Target, an invasion associated locus B family protein from Enterobacteriaceae: MKRLLAAAALICLSSGFQAQAVLPDGADAVVLQERYGNWMVVCQENTDTAGTVCSALQVQTRAGARVLSAQLSGDPETSLTGTLTLPFGLALTEGISLSADEKPLQALKFSTCLPEGCVVPVQWDKEQVKILMNAGKWTLTGKNSGVSAEKIELQLPVNGLDKALQRIQFLKNTPPSS

Starting design, a 68-residue minibinder: MKDELPDWLKALLNPNGEYEILYEEENTLIFLVRDGDELYKITIKREPAPSNPKRYFYEVEVEEIPIQ

Here is the predicted structure of the unmutated complex.
């Protein structure tokens, strides 16, 4: 027991001078997070333009690791744009199939892979948005890059996205400020 | 906390409808708001920003309450 107390004291001294070593630049720029079901409105202040940018974000984790995310903006009635970030290990040349519930909608292509995952840009027009927003979930289907070429399905629940995007439209006219 | 909310958060208190405060302290506000036939429980939490303690970072949860 006495030996454990000495080790704890040494660790505490090390933590003291590292408390504020690195803060991400975005940490001070984030002014708002609002959760709507499976989606979150995240607003960041751009110090260069004094403007605020908001987007709808969903991040799924497994065992503390990010496995899927979607970052979207636009009008839930006319057009949406954004990015999907998928896990590593997919056959990139095969692309991704997007379905709204059981309805096949679109074939998507990978753009690049970053440290957080492989990026799929999205841009949806009015007809596609109508289908996507009326679904309960979106299904992303790809293939494993291994020898098995196993089919991989990932799902994005839609609940809360409409409210998140409507809130973002309001915030364009009444922007958050620090 | 309610009186210190910025305008972009005060909009969540329905201006044409009723709201009911369920819980309020210095850094936490919980209320119900009705929007037509829909009922929402809204939780607003704030923390001083790490780099500027004169500013706040806000976290909001909006939960639709099923009507029986």
């Amino acid at each position: 027991m006495k030996r454990l107390l000495a080790a704890a004291a040494l660790i505490c001294l090390s933590s003291g001078f590292q408390a504020q070593a690195v803060l991400p630049d975005g940490a001070d720029a984030v002014v708002l997070q609002e959760r709507y079901g499976n989606w979150m409105v995240v607003c960041q202040e751009n110090t260069d333009t004094a403007g605020t940018v908001c987007s709808a974000l969903q991040v799924q984790t497994r065992a503390g690791a990010r496995v899927l995310s979607a970052q979207l903006s636009g009008d839930p009635e006319t057009s949406l744009t954004g990015t999907l970030t998928l896990p590593f290990g997919l056959a990139l040349t095969e692309g991704i199939s997007l379905s709204a519930d059981e309805k096949p909608l679109q074939a998507l292509k990978f753009s690049t892979c970053l440290p957080e995952g492989c990026v799929v840009p999205v841009q949806w027009d009015k007809e596609q948005v109508k289908i996507l927003m009326n679904a309960g979930k979106w299904t992303l289907t790809g293939k494993n890059s291994g020898v098995s070429a196993e089919k991989i399905e990932l799902q994005l629940p839609v609940n809360g996205l409409d409210k998140a995007l409507q809130r973002i439209q309001f915030l364009k006219n009444t922007p958050p400020s620090s | 906390m309610k009186d210190e909310l910025p305008d972009w958060l005060k909009a969540l208190l329905n201006p044409n409808g009723e709201y009911e405060i369920l819980y309020e302290e210095e850094n936490t506000l919980i209320f119900l708001v009705r929007d037509g036939d829909e009922l929402y429980k809204i939780t607003i939490k704030r923390e001083p920003a790490p780099s500027n303690p004169k500013r706040y970072f806000y976290e909001v949860e909006v939960e639709e309450i099923p009507i029986q």

The site combines a target strand, V31 to Y36, with a helix bearing K163, R167 and F170 and the neighboring loops. The binder's fourth strand pairs with the target strand through backbone hydrogen bonds, while its first helix rests against the target helix. All structures and binding effects here come from computation rather than experiment.

## Variant 1: L9R

Problem: What does L9R do in the binder's first helix?

Solution: It scores below the start. L9 lightly contacts target L32, E34 and R167, and with arginine the binder cannot be placed reliably. A long, charged side chain may fit poorly beside L32 and R167.

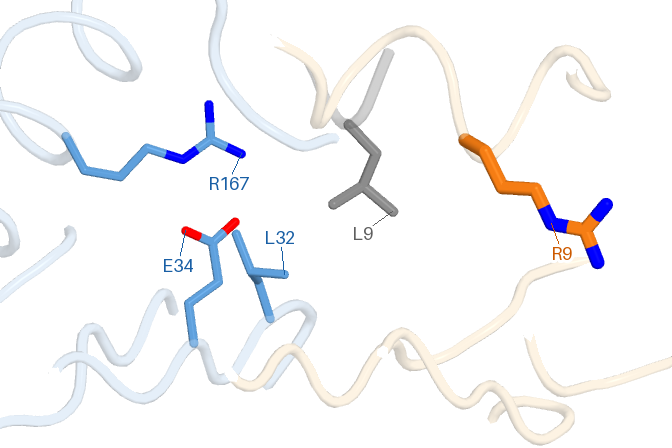
L9R overlaid on the earlier pose near target L32, E34 and R167, with the old side chain gray, the new one orange and target residues blue. Throughout, dashed lines are the polar contacts of just the one model drawn; the text goes by what most predictions agree on, which may be fewer bonds.

## Variant 2: V60R

Problem: How does V60R fare in the binder's fourth strand?

Solution: It is predicted to be strongly deleterious. V60 makes backbone hydrogen bonds to target Q33 and R35 and rests against E34. Arginine could in principle pair with E34, but no dependable complex emerges, perhaps because its bulk disrupts strand pairing.

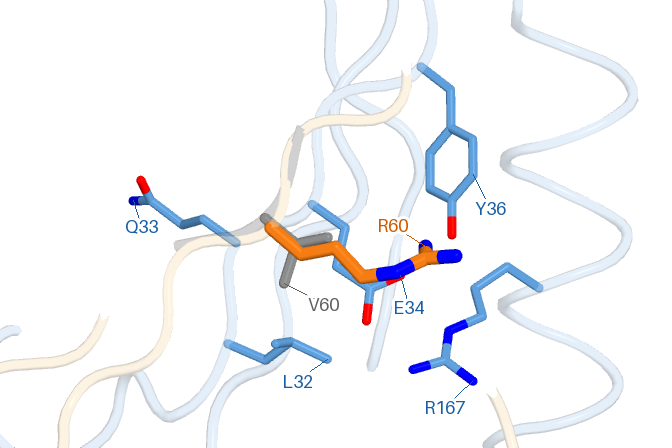
V60R on the earlier pose, with target L32, Q33, E34, Y36 and R167.

## Variant 3: E59T

Problem: What follows from E59T, one position earlier?

Solution: The swap is predicted to be neutral and is not kept. The binder shifts, but threonine, like glutamate, only grazes target Q33, suggesting that glutamate contributes little here.

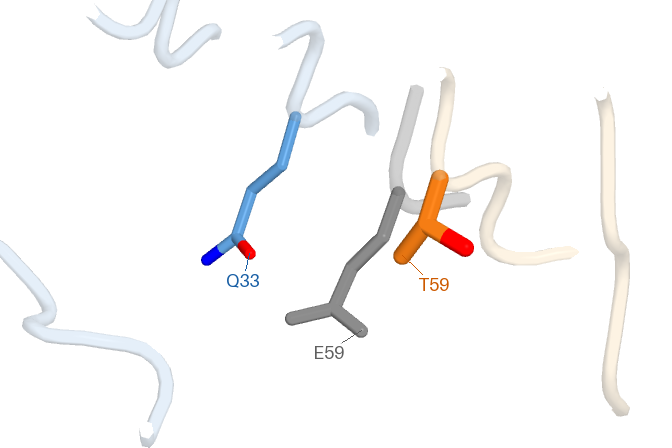
E59T beside target Q33.

## Variant 4: F57Y and V62L

Problem: How do F57Y and V62L, both in the fourth strand, fare together?

Solution: They score far below the start. Binder F57 lies against target V30, V31 and Q33, while V62 pairs with the R35 backbone and contacts Y36. The variant's placement is uncertain, and either the added hydroxyl or the longer leucine could be responsible.

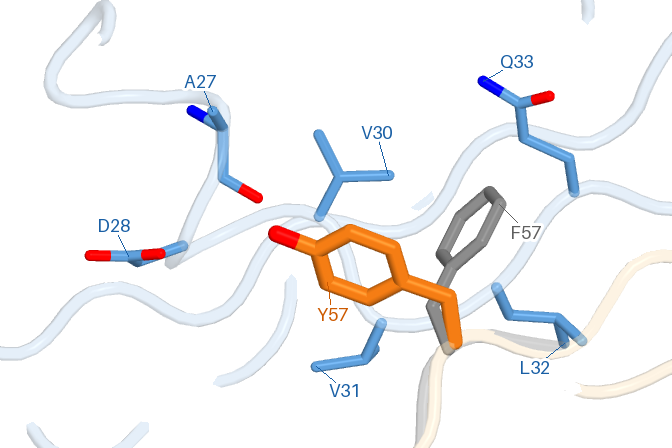
F57Y on the earlier pose, near target D28 and V30 to Q33.

## Variant 5: Y58K and E59N

Problem: What about the adjacent strand swaps Y58K and E59N?

Solution: This is a poorer predicted binder than the start, with no reliable docking. Binder Y58 bonds to target Q33 through the backbone, and E59 brushes the same residue. Lysine and asparagine may support the strand less well, though their effects cannot be separated.

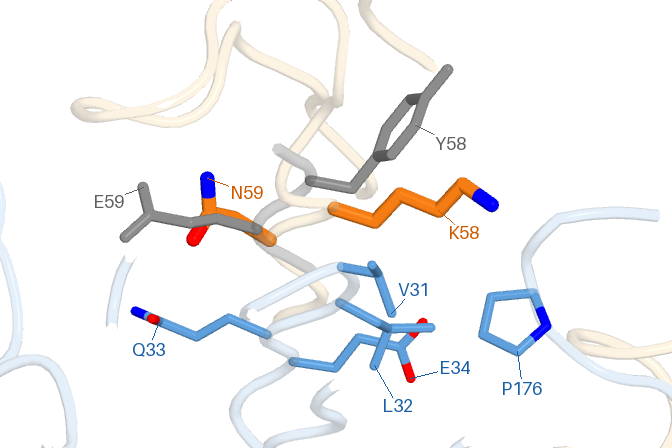
Y58K and E59N with target V31 to E34 and P176.

## Variant 6: L9S

Problem: Back in the first helix, what does L9S do?

Solution: It scores far below the start and leaves the binding mode unresolved. Leucine's light contacts with target L32, E34 and R167 hardly explain so large a loss. Since arginine also loses ground, leucine may provide hydrophobic packing that positions the binder's helix.

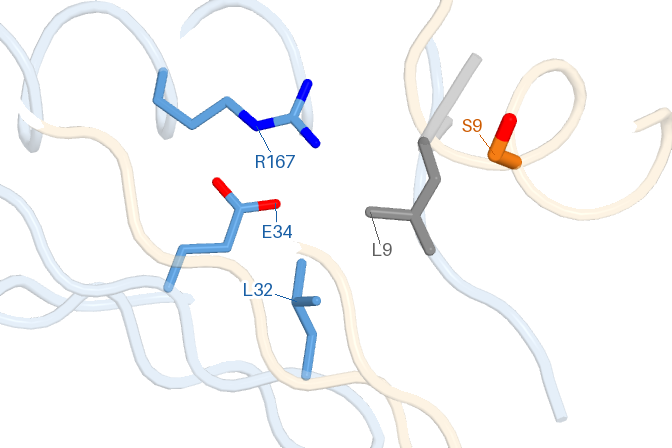
L9S on the earlier pose, with target L32, E34 and R167.

## Variant 7: V62F

Problem: How does the fourth strand respond to V62F?

Solution: The result is a much poorer predicted binder. Valine sits against target Y36 while its backbone bonds to R35. Phenylalanine yields no trustworthy pose, possibly because the ring is too large for that arrangement.

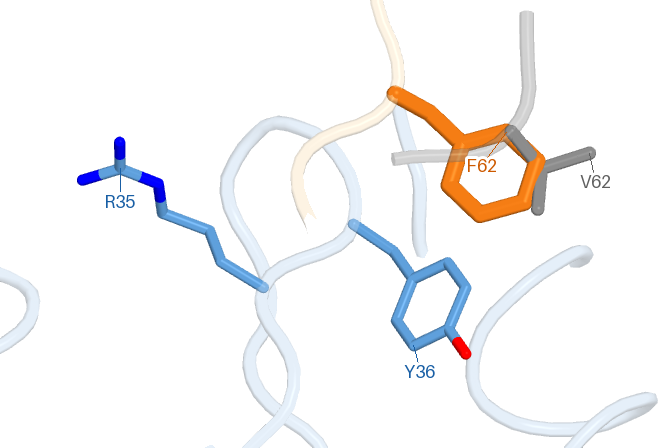
V62F beside target R35 and Y36.

## Variant 8: E59H

Problem: What happens when E59H puts a polar ring on the strand?

Solution: It scores level with the start and is not carried forward. Histidine turns a glancing contact with target Q33 into a hydrogen bond, but that bond alone apparently brings no net gain.

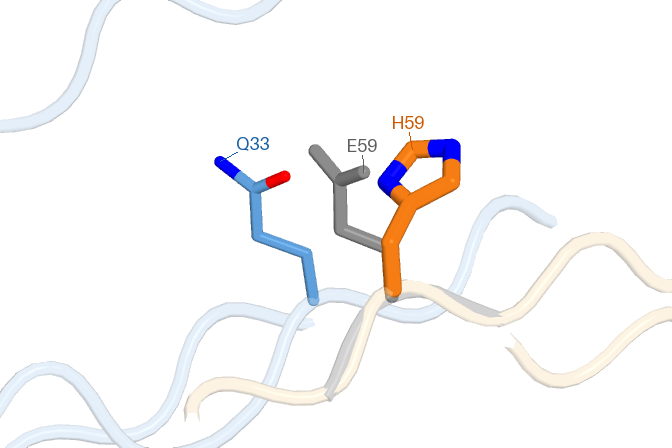
E59H near target Q33, with the old binder overlaid on the new pose.

## Variant 9: V62S

Problem: What does the small, polar side chain of V62S do?

Solution: The swap is predicted to be deleterious, and the complex becomes uncertain. Serine lacks the branched hydrocarbon that valine sets against target Y36 and favors strands less, so compactness alone seems insufficient.

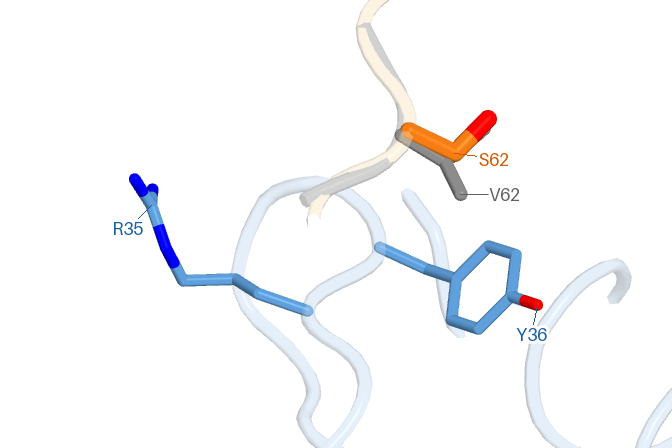
V62S on the earlier pose, with target R35 and Y36.

## Variant 10: E61D

Problem: How does E61D, which shortens an acid on the strand, compare?

Solution: It scores above the start and becomes the best design so far. Aspartate keeps the salt bridge to target R35 but gives up glutamate's packing against it. The shorter side chain may hold the charge pair with less flexibility to lose.

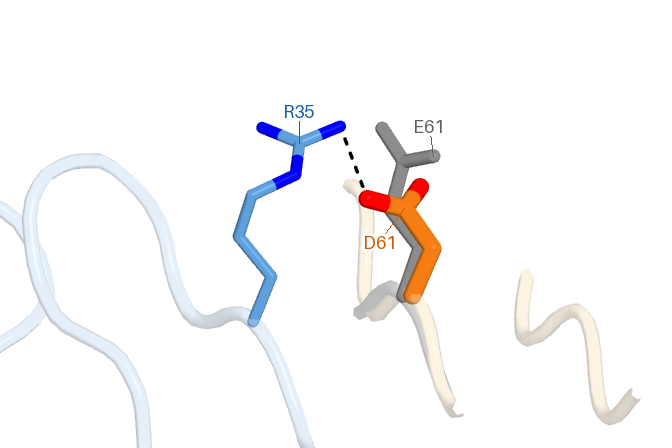
E61D beside target R35.

## Variant 11: F57K and D61F

Problem: On this new background, what do the strand swaps F57K and D61F do?

Solution: Together they are predicted to be strongly deleterious, with no credible placement. One removes the ring lying across target V30 to Q33, and the other removes the acid paired with R35. Either loss could matter.

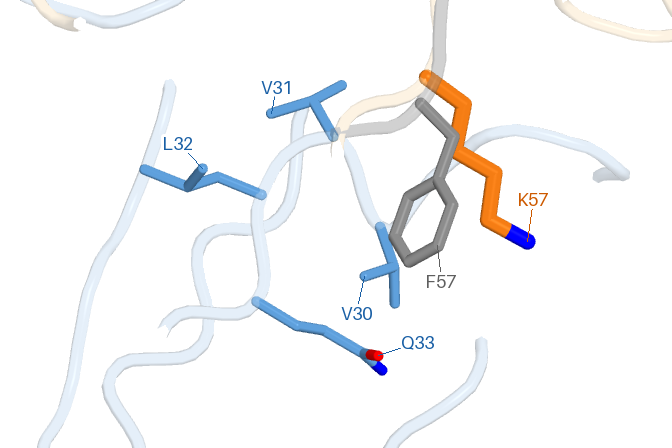
F57K with target V30, V31, L32 and Q33.

## Variant 12: E59D

Problem: With D61 in place, how does E59D fare?

Solution: It scores far above the best design so far and is kept alongside E61D. Where glutamate only skims target Q33, aspartate hydrogen-bonds to it and packs against it. Histidine also made a bond without gaining, so the close fit of a short acid may be what counts.

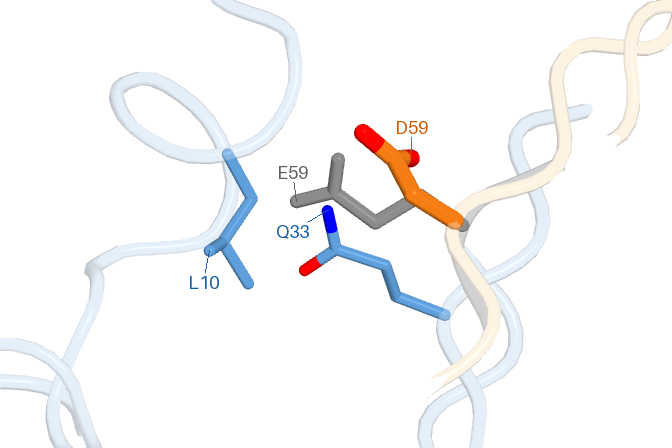
E59D near target Q33, with the old binder superposed on the new pose.

## Variant 13: Y58H

Problem: What comes of Y58H, exchanging one ring for another on the strand?

Solution: It is a far poorer predicted binder, lacking a well-defined pose. Binder Y58 now pairs with the backbones of target V31 and Q33. Histidine could make those bonds too, so they do not explain the drop; tyrosine may help keep the strand in shape.

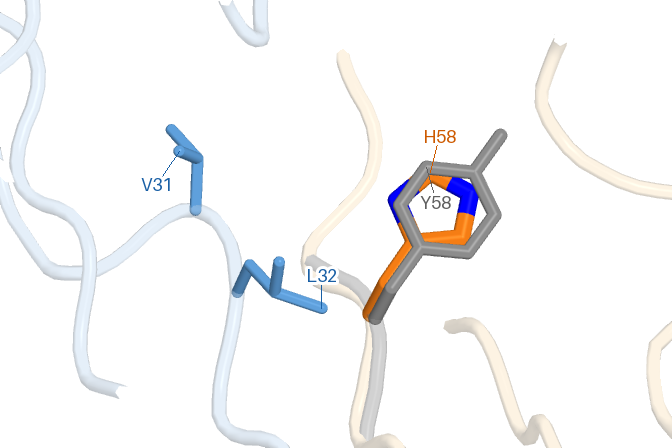
Y58H on the earlier pose, with target V31 and L32.

## Variant 14: R55A and D59T

Problem: How does the loop swap R55A fare with the strand swap D59T?

Solution: The pair scores far below the best design so far. Alanine still touches target S178 but loses arginine's hydrogen bond to it and the salt bridge to E45. Threonine scarcely reaches target Q33, and the binder shifts. Since threonine earlier only matched glutamate, losing D59 could explain much of the drop, leaving the cost of R55A unknown.

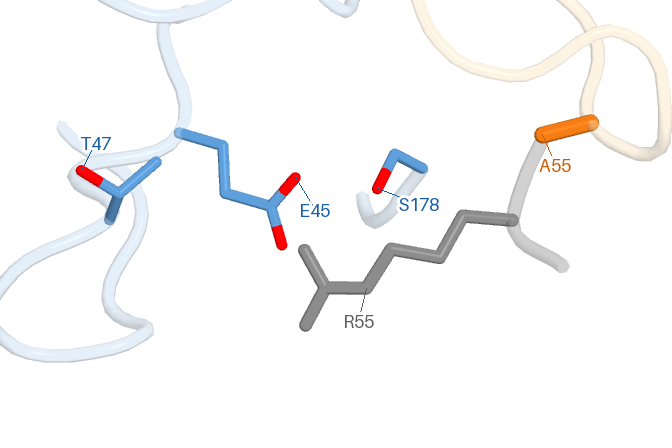
R55A with target E45, T47 and S178.

## Variant 15: W8Y

Problem: What does W8Y do in the first helix?

Solution: It is predicted to be neutral, so the best design so far is unchanged. Tyrosine retains the packing with target L32, L171, T174 and P176 and the backbone hydrogen bond to R167. The lost contact with P175 appears dispensable.

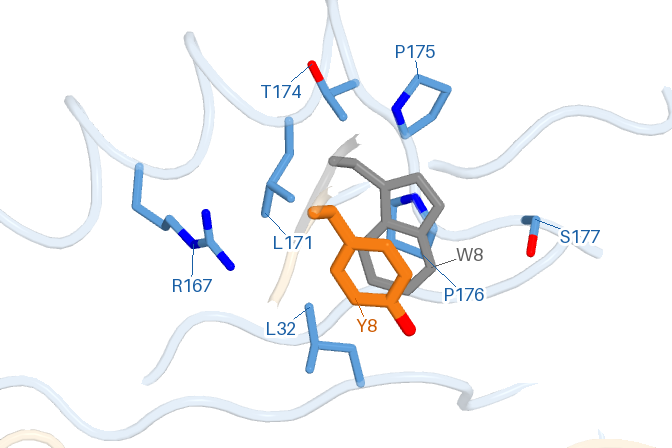
W8Y among target L32, R167, L171 and T174 to S177.

## Variant 16: V62W

Problem: How does V62W compare on the fourth strand?

Solution: It scores far below the best design so far. No convincing complex replaces the one in which valine meets target R35 and Y36. As with phenylalanine, crowding is a plausible cause.

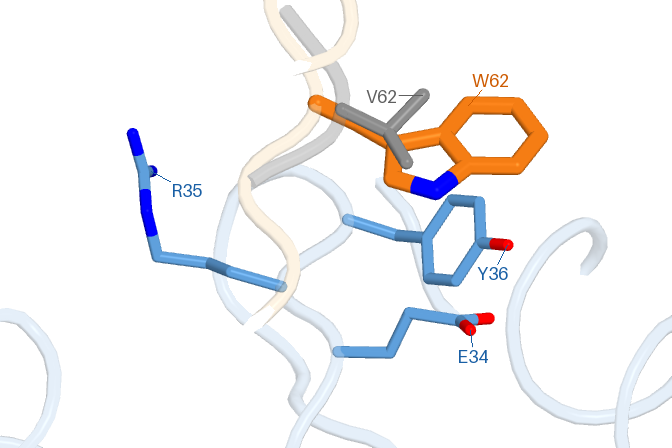
V62W on the earlier pose, with target E34, R35 and Y36.

## Variant 17: S51V and V60S

Problem: What results from S51V in the loop plus V60S in the strand?

Solution: The combination is predicted to be deleterious. Binder S51 rests on target D28 and hydrogen-bonds to its backbone, whereas V51 makes no lasting contact. S60 preserves valine's contacts with target Q33, E34 and R35. The visible loss is in the loop, but serine's weaker strand preference could also contribute.

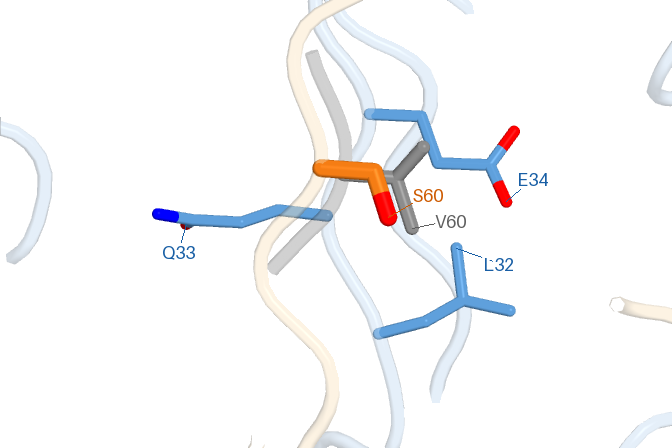
V60S with target L32, Q33 and E34.

## Variant 18: W8Y and A49L

Problem: How does the helix swap W8Y fare with the loop swap A49L?

Solution: The pair is predicted to be beneficial, and both swaps are kept. Y8 again retains tryptophan's contacts except target P175. Binder A49 has no consistent partner, while L49 brushes target D28, V30 and V31. Because W8Y alone is neutral, the gain probably comes from leucine, perhaps through added hydrophobic contact, although that contact is light.

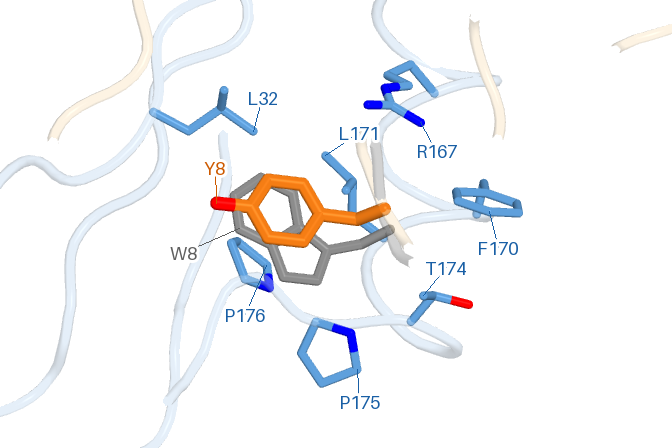
W8Y among target L32, R167, F170, L171 and T174 to P176.

## What the target wants

The best design overall is variant 18, which carries W8Y, A49L, E59D and E61D and scores far above the start: MKDELPDYLKALLNPNGEYEILYEEENTLIFLVRDGDELYKITIKREPLPSNPKRYFYDVDVEEIPIQ

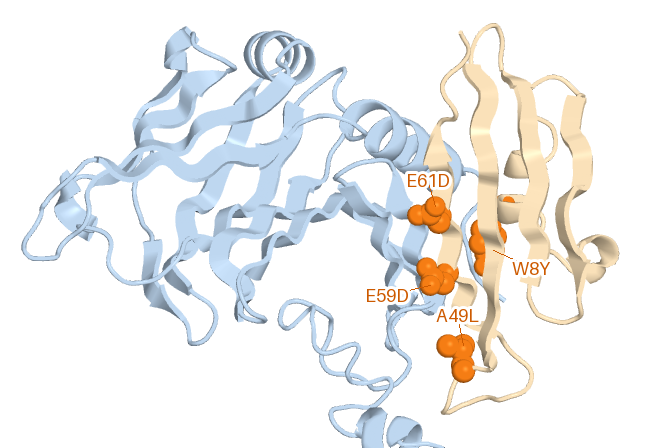
The final complex, with the target pale blue, the binder pale orange and side chains that differ from the start as orange spheres.

The predictions favor a binder strand whose positions 58, 60 and 62 pair with the backbone of target V31, Q33 and R35. Along it, they prefer short acids: D59 against target Q33 and D61 opposite R35. They also support keeping Y58 and the compact, branched V60 and V62. Binder F57 covers target V30 to Q33, though it is never changed alone.

Around this strand, the confidently modelled interface accepts either tryptophan or tyrosine at binder position 8 and favors leucine at 9 and probably 49. In the binder's loop, S51 hydrogen-bonds to target D28 and R55 pairs with target E45. Binder A11 and L12 meet target F170 and R167, and binder E38 and Y40 engage target K163, but these positions are untested.

The predictions argue against arginine or serine at binder position 9, histidine at 58, arginine at 60, and large rings or serine at 62.